Q: Cytochrome c has a distinctive histidine, the one that closes its Cys-X-X-Cys-His heme-attachment motif. That protein is our target, and its sequence is: MRRIILGCVMLASMTWAKNVPAANDALYQKECASCHFGYQPALLNASGWQKVMGNLQDHFGTDASLSQKEHDAILTYVTQNAGNSKLTQGNTTMRISQSPYFIKEHRRIPERLIDQPEVKSLSQCAACHTKAEQGDYSERTIVIPNYGRWE

The starting minibinder is: MPEELSKDEVRAFIRYLYENGYIDMGGEYGKYPYSKLPPEARALLEEYARRSKALRQILERLRRAQ

The two are predicted to dock like this:
Amino acid sequence: MRRIILGCVMLASMTWAKNVPAANDALYQKECASCHFGYQPALLNASGWQKVMGNLQDHFGTDASLSQKEHDAILTYVTQNAGNSKLTQGNTTMRISQSPYFIKEHRRIPERLIDQPEVKSLSQCAACHTKAEQGDYSERTIVIPNYGRWE
Amino acid sequence: MPEELSKDEVRAFIRYLYENGYIDMGGEYGKYPYSKLPPEARALLEEYARRSKALRQILERLRRAQ
């Protein structure tokens, strides 16, 4: 009898739920990432993006109005690439940070690590997520300033 | 007629405010109340708010958030 029992190959699934496509549209990068981190469209659902794009004259307290042509192009881009995963589930707002998943994943970070000059707030994704600009939010890429890797 | 800031000048100054933590683009305004901003940053913001609607709106919100 010559049956070789091959070990079970475990699927390392998982980290795909935390990674999102990069925000590679040139107009989006120019107009939406010039003042702050250019949040990838998949971090907010389509309804949230429609609220953001419909309120640009008061974009979180700032006038970020665009020409109609720029507005329509960016609206199409962000809604076609909007999130439809647990990253956005239950979020009825236009704020990425108000999703239940975002809150759950960040609630255990000690406030002193967030308050440091190198981070300032959770809106600065790239301060800890070292590949945030590529849409990689996996835990293995996290390095918290003046602390190290996060478990 | 006041000299309006260019779009690029406004964006550069907003990025300066964001990078220094004086404003928070992902949630609430920054952890610095307006009175705790460095005097130089406050003076620039007040000058630029006369030359930009966007920066005037930021100034008004920072003052109100105190």

What evidence do we have?

A: Every structure and outcome here is computed, and none has been checked by experiment. The starting binder cannot be placed reliably on the target.

Q: True or false: Q57K, in the binder's third helix, costs it some binding.

A: False; predicted binding is about the same. The placement is as uncertain with lysine as with glutamine, so the starting design stays.

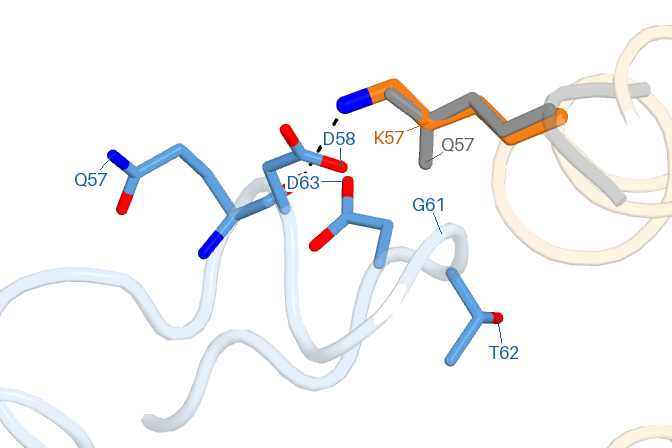
Q57K near target D58, G61, T62 and D63, with the old side chain gray, the new one orange and the target blue. Only one of the repeated predictions is pictured each time, with dashes for its possible hydrogen bonds; some don't hold up in repeat predictions, and the text doesn't count them.

Q: I only want mutants that improve binding. Does Q57M qualify?

A: It qualifies; predicted binding rises greatly, making this the running best. The binder now docks, with M57 lying against target D58, G61, T62 and D63. A flexible, nonpolar side chain probably suits the exposed backbone around that glycine.

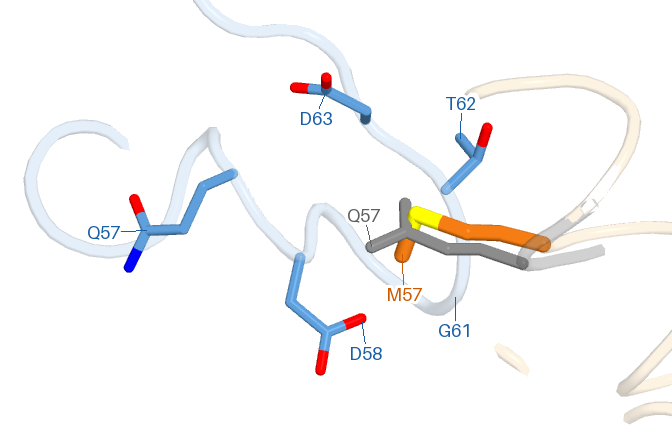
Q57M beside target D58, G61, T62 and D63.

Q: Is Y18W, in the first helix, an improvement or a regression?

A: A predicted improvement, and it is kept. Tyrosine contacts target H36, S123 and Q124. Tryptophan retains those partners and reaches target F37, so its broader ring plausibly covers more aromatic surface. Binder R15 also comes to rest against H36.

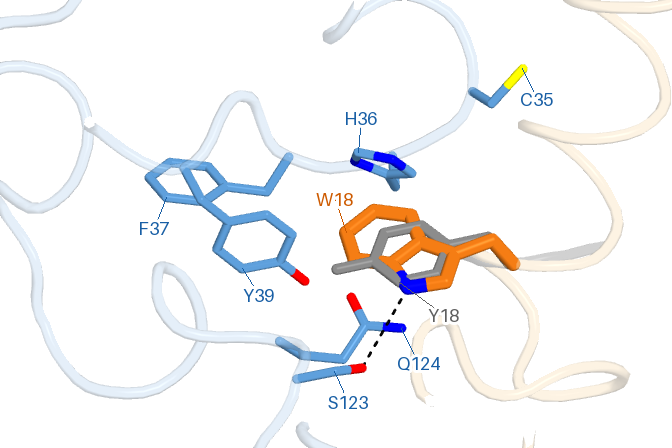
Y18W beside target H36, F37, S123 and Q124.

Q: What is the net effect of M25A/Y32V/K53R?

A: A net predicted gain, and all three carry forward. In the binder's loop, A25 touches target Y39 as well as H36, while position 32 has no lasting contact either way. R53 adds a salt bridge to target D63 and a hydrogen bond to the backbone of target Q57, though binder R15 stops packing against H36. No single mutation can take the credit.

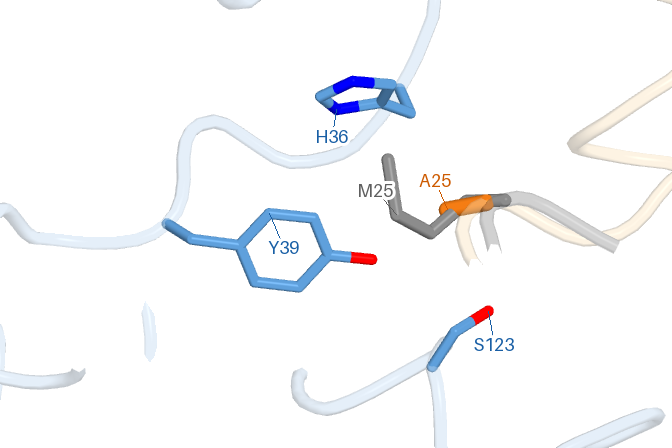
M25A near target H36, Y39 and S123.

Q: Does I14E/Y29L/K31I improve recognition of the target?

A: No, predicted recognition worsens. E14 stays against target C35 and gains a hydrogen bond to T62. However, the binder's loop loses Y29's contacts with target F60 and G61, and K31's with D115 and K120. Those losses may outweigh the gain.

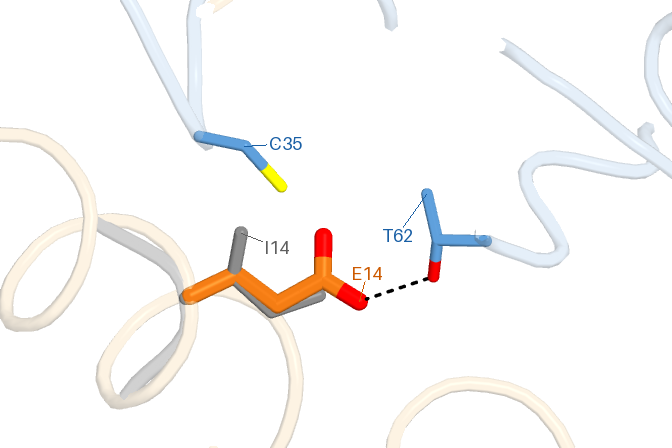
I14E beside target C35 and T62.

Q: In which direction does V10A push binding?

A: Nowhere, by prediction, so the running best stands. Neither side chain at this first-helix position keeps in contact with the target.

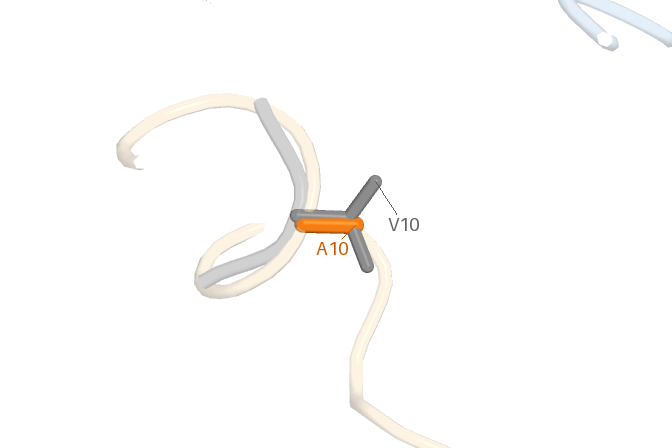
V10A, with no target residue close enough to draw.

Q: True or false: R15K/D24E/M57R costs binding.

A: True, and the predicted loss is large. K15 lacks arginine's hydrogen bonds to the backbone of target A33 and H36, while E24 keeps aspartate's bonds to target S121 and S123. R57 touches only G61 of methionine's patch, and binder A54 loses its contacts. Position 57 is a plausible culprit, though not isolated here.

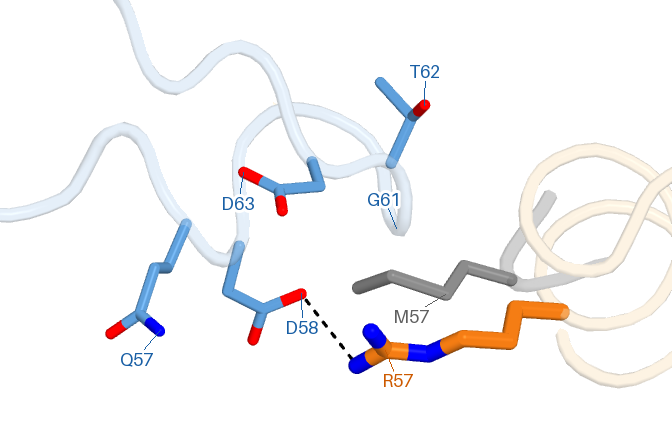
M57R near target D58, G61, T62 and D63.

Q: Does R15M/R53G/M57L qualify as a better binder?

A: It doesn't; predicted binding falls steeply, and the binder no longer docks reliably. Both arginines' polar contacts are removed, glycine may loosen the helix, and branched leucine may fit differently from methionine. Their shares cannot be separated.

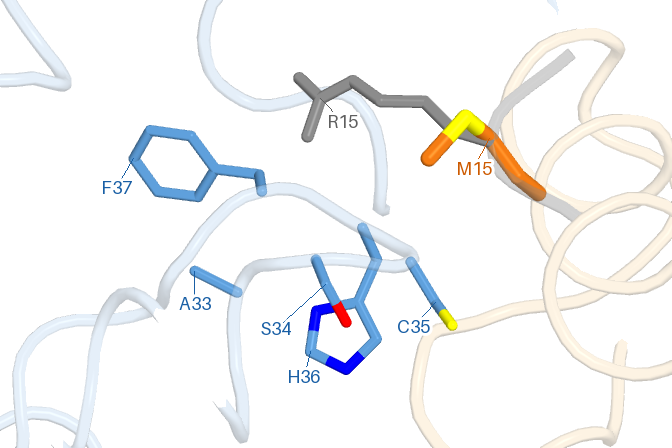
R15M near target A33, S34, C35 and H36.

Q: Is M57Q alone an improvement or a regression?

A: A large predicted regression. Glutamine touches target T62 and bonds to the D63 backbone, but gives up packing on D58 and G61. Binder Y29 and R53 also lose backbone bonds to the target. Methionine's nonpolar fit seems to steady the surrounding interface.

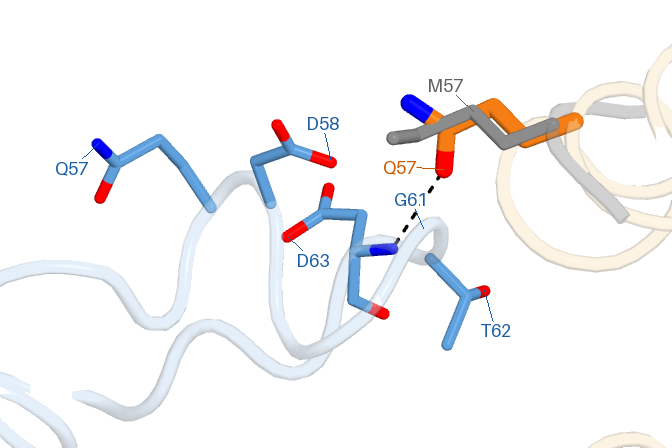
M57Q beside target D58, G61, T62 and D63.

Q: What is the net effect of E19K/G21V/D24E?

A: A net predicted loss. The backbone bond from binder position 19 shifts from target K120 to Q124. V21 presses against K120, which glycine only grazes, and E24 keeps the bond to target S121 but drops S123. Replacing a loop glycine may also strain the binder.

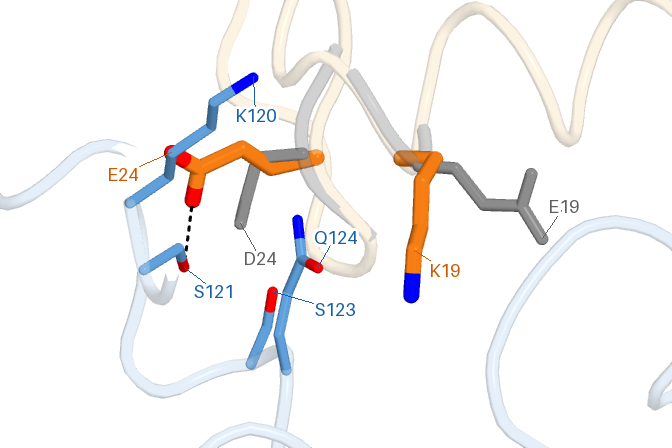
D24E and E19K near target K120, S121, S123 and Q124.

Q: Does A54K improve recognition?

A: No, predicted recognition worsens. Lysine keeps alanine's contacts with target T62 and D63 and adds a bond to the D63 backbone. Yet binder R53 loses its bond to target Q57, and M57 slips off target D58. The longer side chain may displace its neighbours.

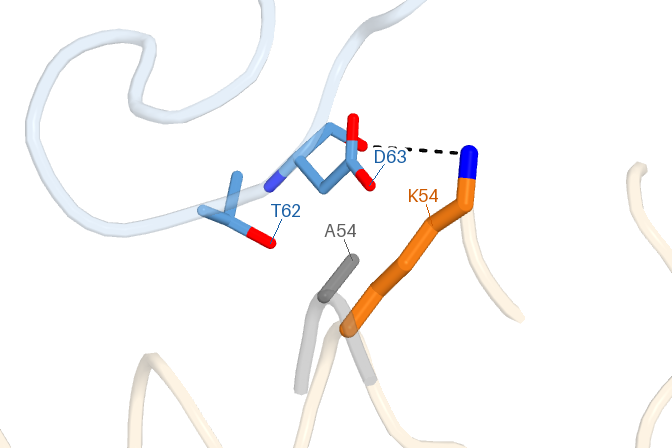
A54K beside target T62 and D63.

Q: In which direction does R15K/L55V/R61Q push binding?

A: Predicted binding stays put, and the mutations are not kept. K15 retains only the packing against target C35. Q61 trades a salt bridge with target D58 for contact with G61, and position 55 stays off the interface. Neither arginine appears essential in this combination.

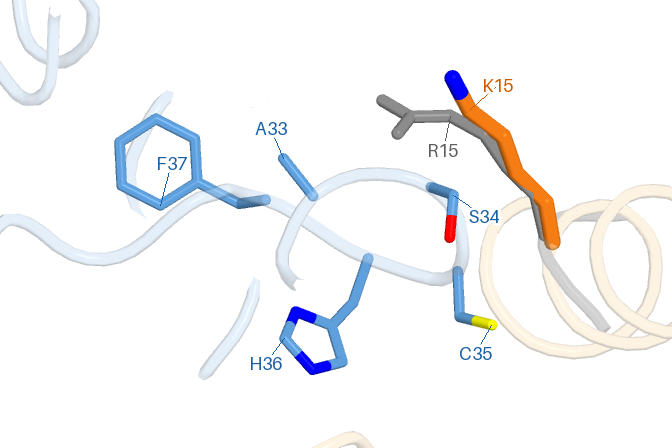
R15K near target A33, S34, C35 and H36.

Q: True or false: R15P costs binding.

A: True, predicted binding drops. Proline touches target C35 but loses arginine's packing on S34 and its backbone bonds. Since the lysine mutant tolerates similar losses, proline's disturbance of the first helix is a likelier explanation.

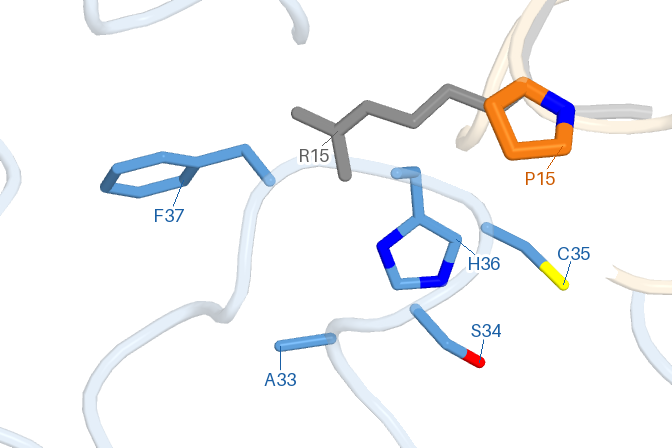
R15P near target S34, C35 and H36.

Q: Does L55G/M57V/R61M qualify as an improvement?

A: It doesn't; predicted binding goes far down. Short V57 reaches only target G61, and M61 swaps the salt bridge with target D58 for packing on F60. G55 makes no steady contact but may weaken the helix. The result fits a need for methionine at 57 without isolating it.

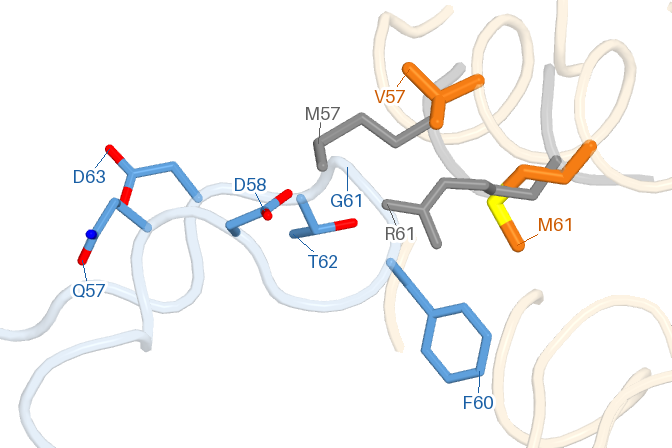
M57V and R61M near target D58, F60, G61 and T62.

Q: Is R15E/G26E/Y29T an improvement or a regression?

A: A large predicted regression, with no dependable placement left. In the running best, binder R15 bonds to the backbone of target A33 and H36, G26 to R95, and Y29 to the F60 backbone. Reversing a charge, stiffening the loop and removing a ring could each contribute.

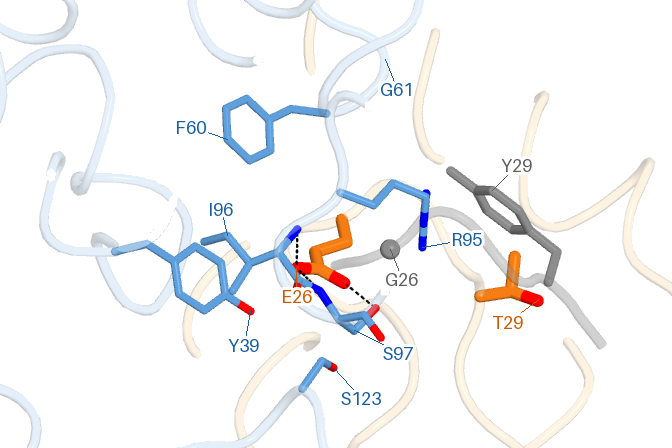
G26E and Y29T near target Y39, F60, G61 and R95.

Q: What is the net effect of R11H/D24M/Y34W?

A: A net predicted gain, giving a new running best. H11 gives up arginine's contacts with target K30 and E31, stays against S34 and C35, and hydrogen-bonds to S34. Binder D8 now pairs with K30. M24 exchanges bonds to target S121 and S123 for packing along K120, S121 and Q124, while position 34 of the binder stays off the interface. Closer packing may repay the lost polar contacts, but the credit belongs to the set.

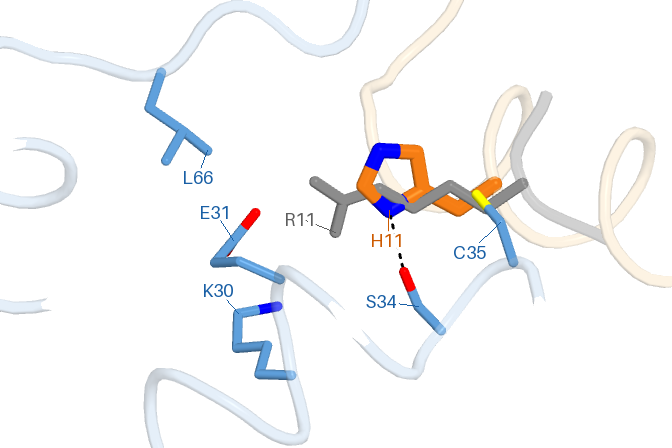
R11H near target K30, E31, S34 and C35.

Q: Does A25N improve recognition?

A: No, predicted recognition worsens. Alanine nestles against target H36 and Y39, with a backbone bond to S123. Asparagine contacts target S121 instead, and binder M24 leaves K120. A polar amide probably suits that aromatic spot poorly.

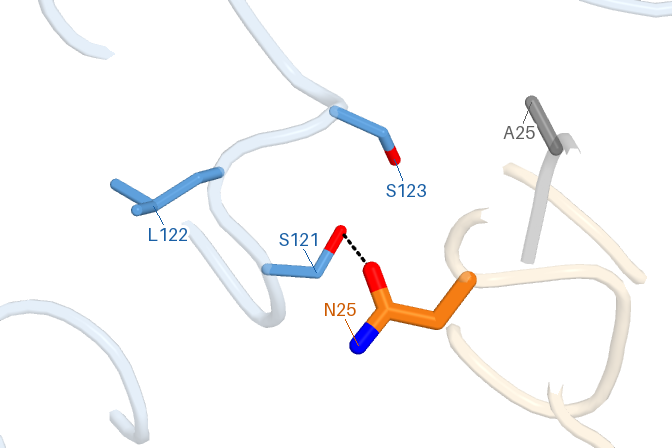
A25N near target S121, L122 and S123, with the old binder laid onto the new pose.

Q: Which design is best overall?

A: The one carrying R11H/Y18W/D24M/M25A/Y32V/Y34W/K53R/Q57M. It is predicted to bind far better than the start, with a confidently modelled interface. Its sequence is: MPEELSKDEVHAFIRYLWENGYIMAGGEYGKVPWSKLPPEARALLEEYARRSRALRMILERLRRAQ

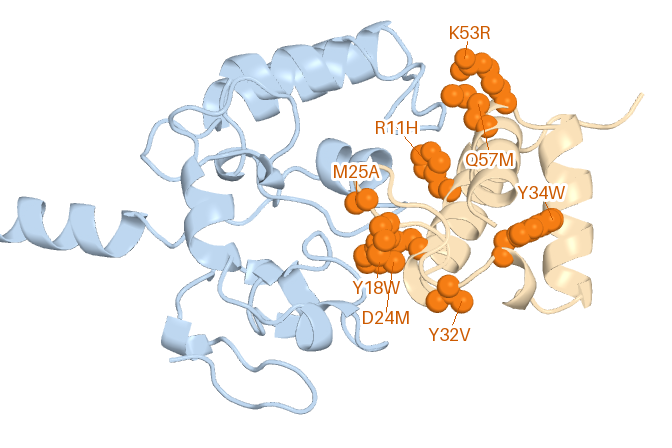
The final complex, with the target pale blue, the binder pale orange and the changed side chains as orange spheres.

Q: What does this target want from a binder?

A: The predictions most clearly favor methionine at binder position 57, against the target's D58 to D63 loop, and tryptophan at 18, against target H36 and F37. They favor alanine at 54, beside target T62 and D63, and at 25, against target H36 and Y39.

With support only from combined mutations, they favor binder R53 paired with target D63, H11 against target S34 and C35, and M24 along target K120 and Q124. Binder R15 and Y29 supply hydrogen bonds to the target's backbone, though lysine at 15 can be tolerated.

They disfavor glutamine at 57, lysine at 54, asparagine at 25 and proline at 15. In these models, an added hydrogen bond is a poor trade when it disrupts the packing around it.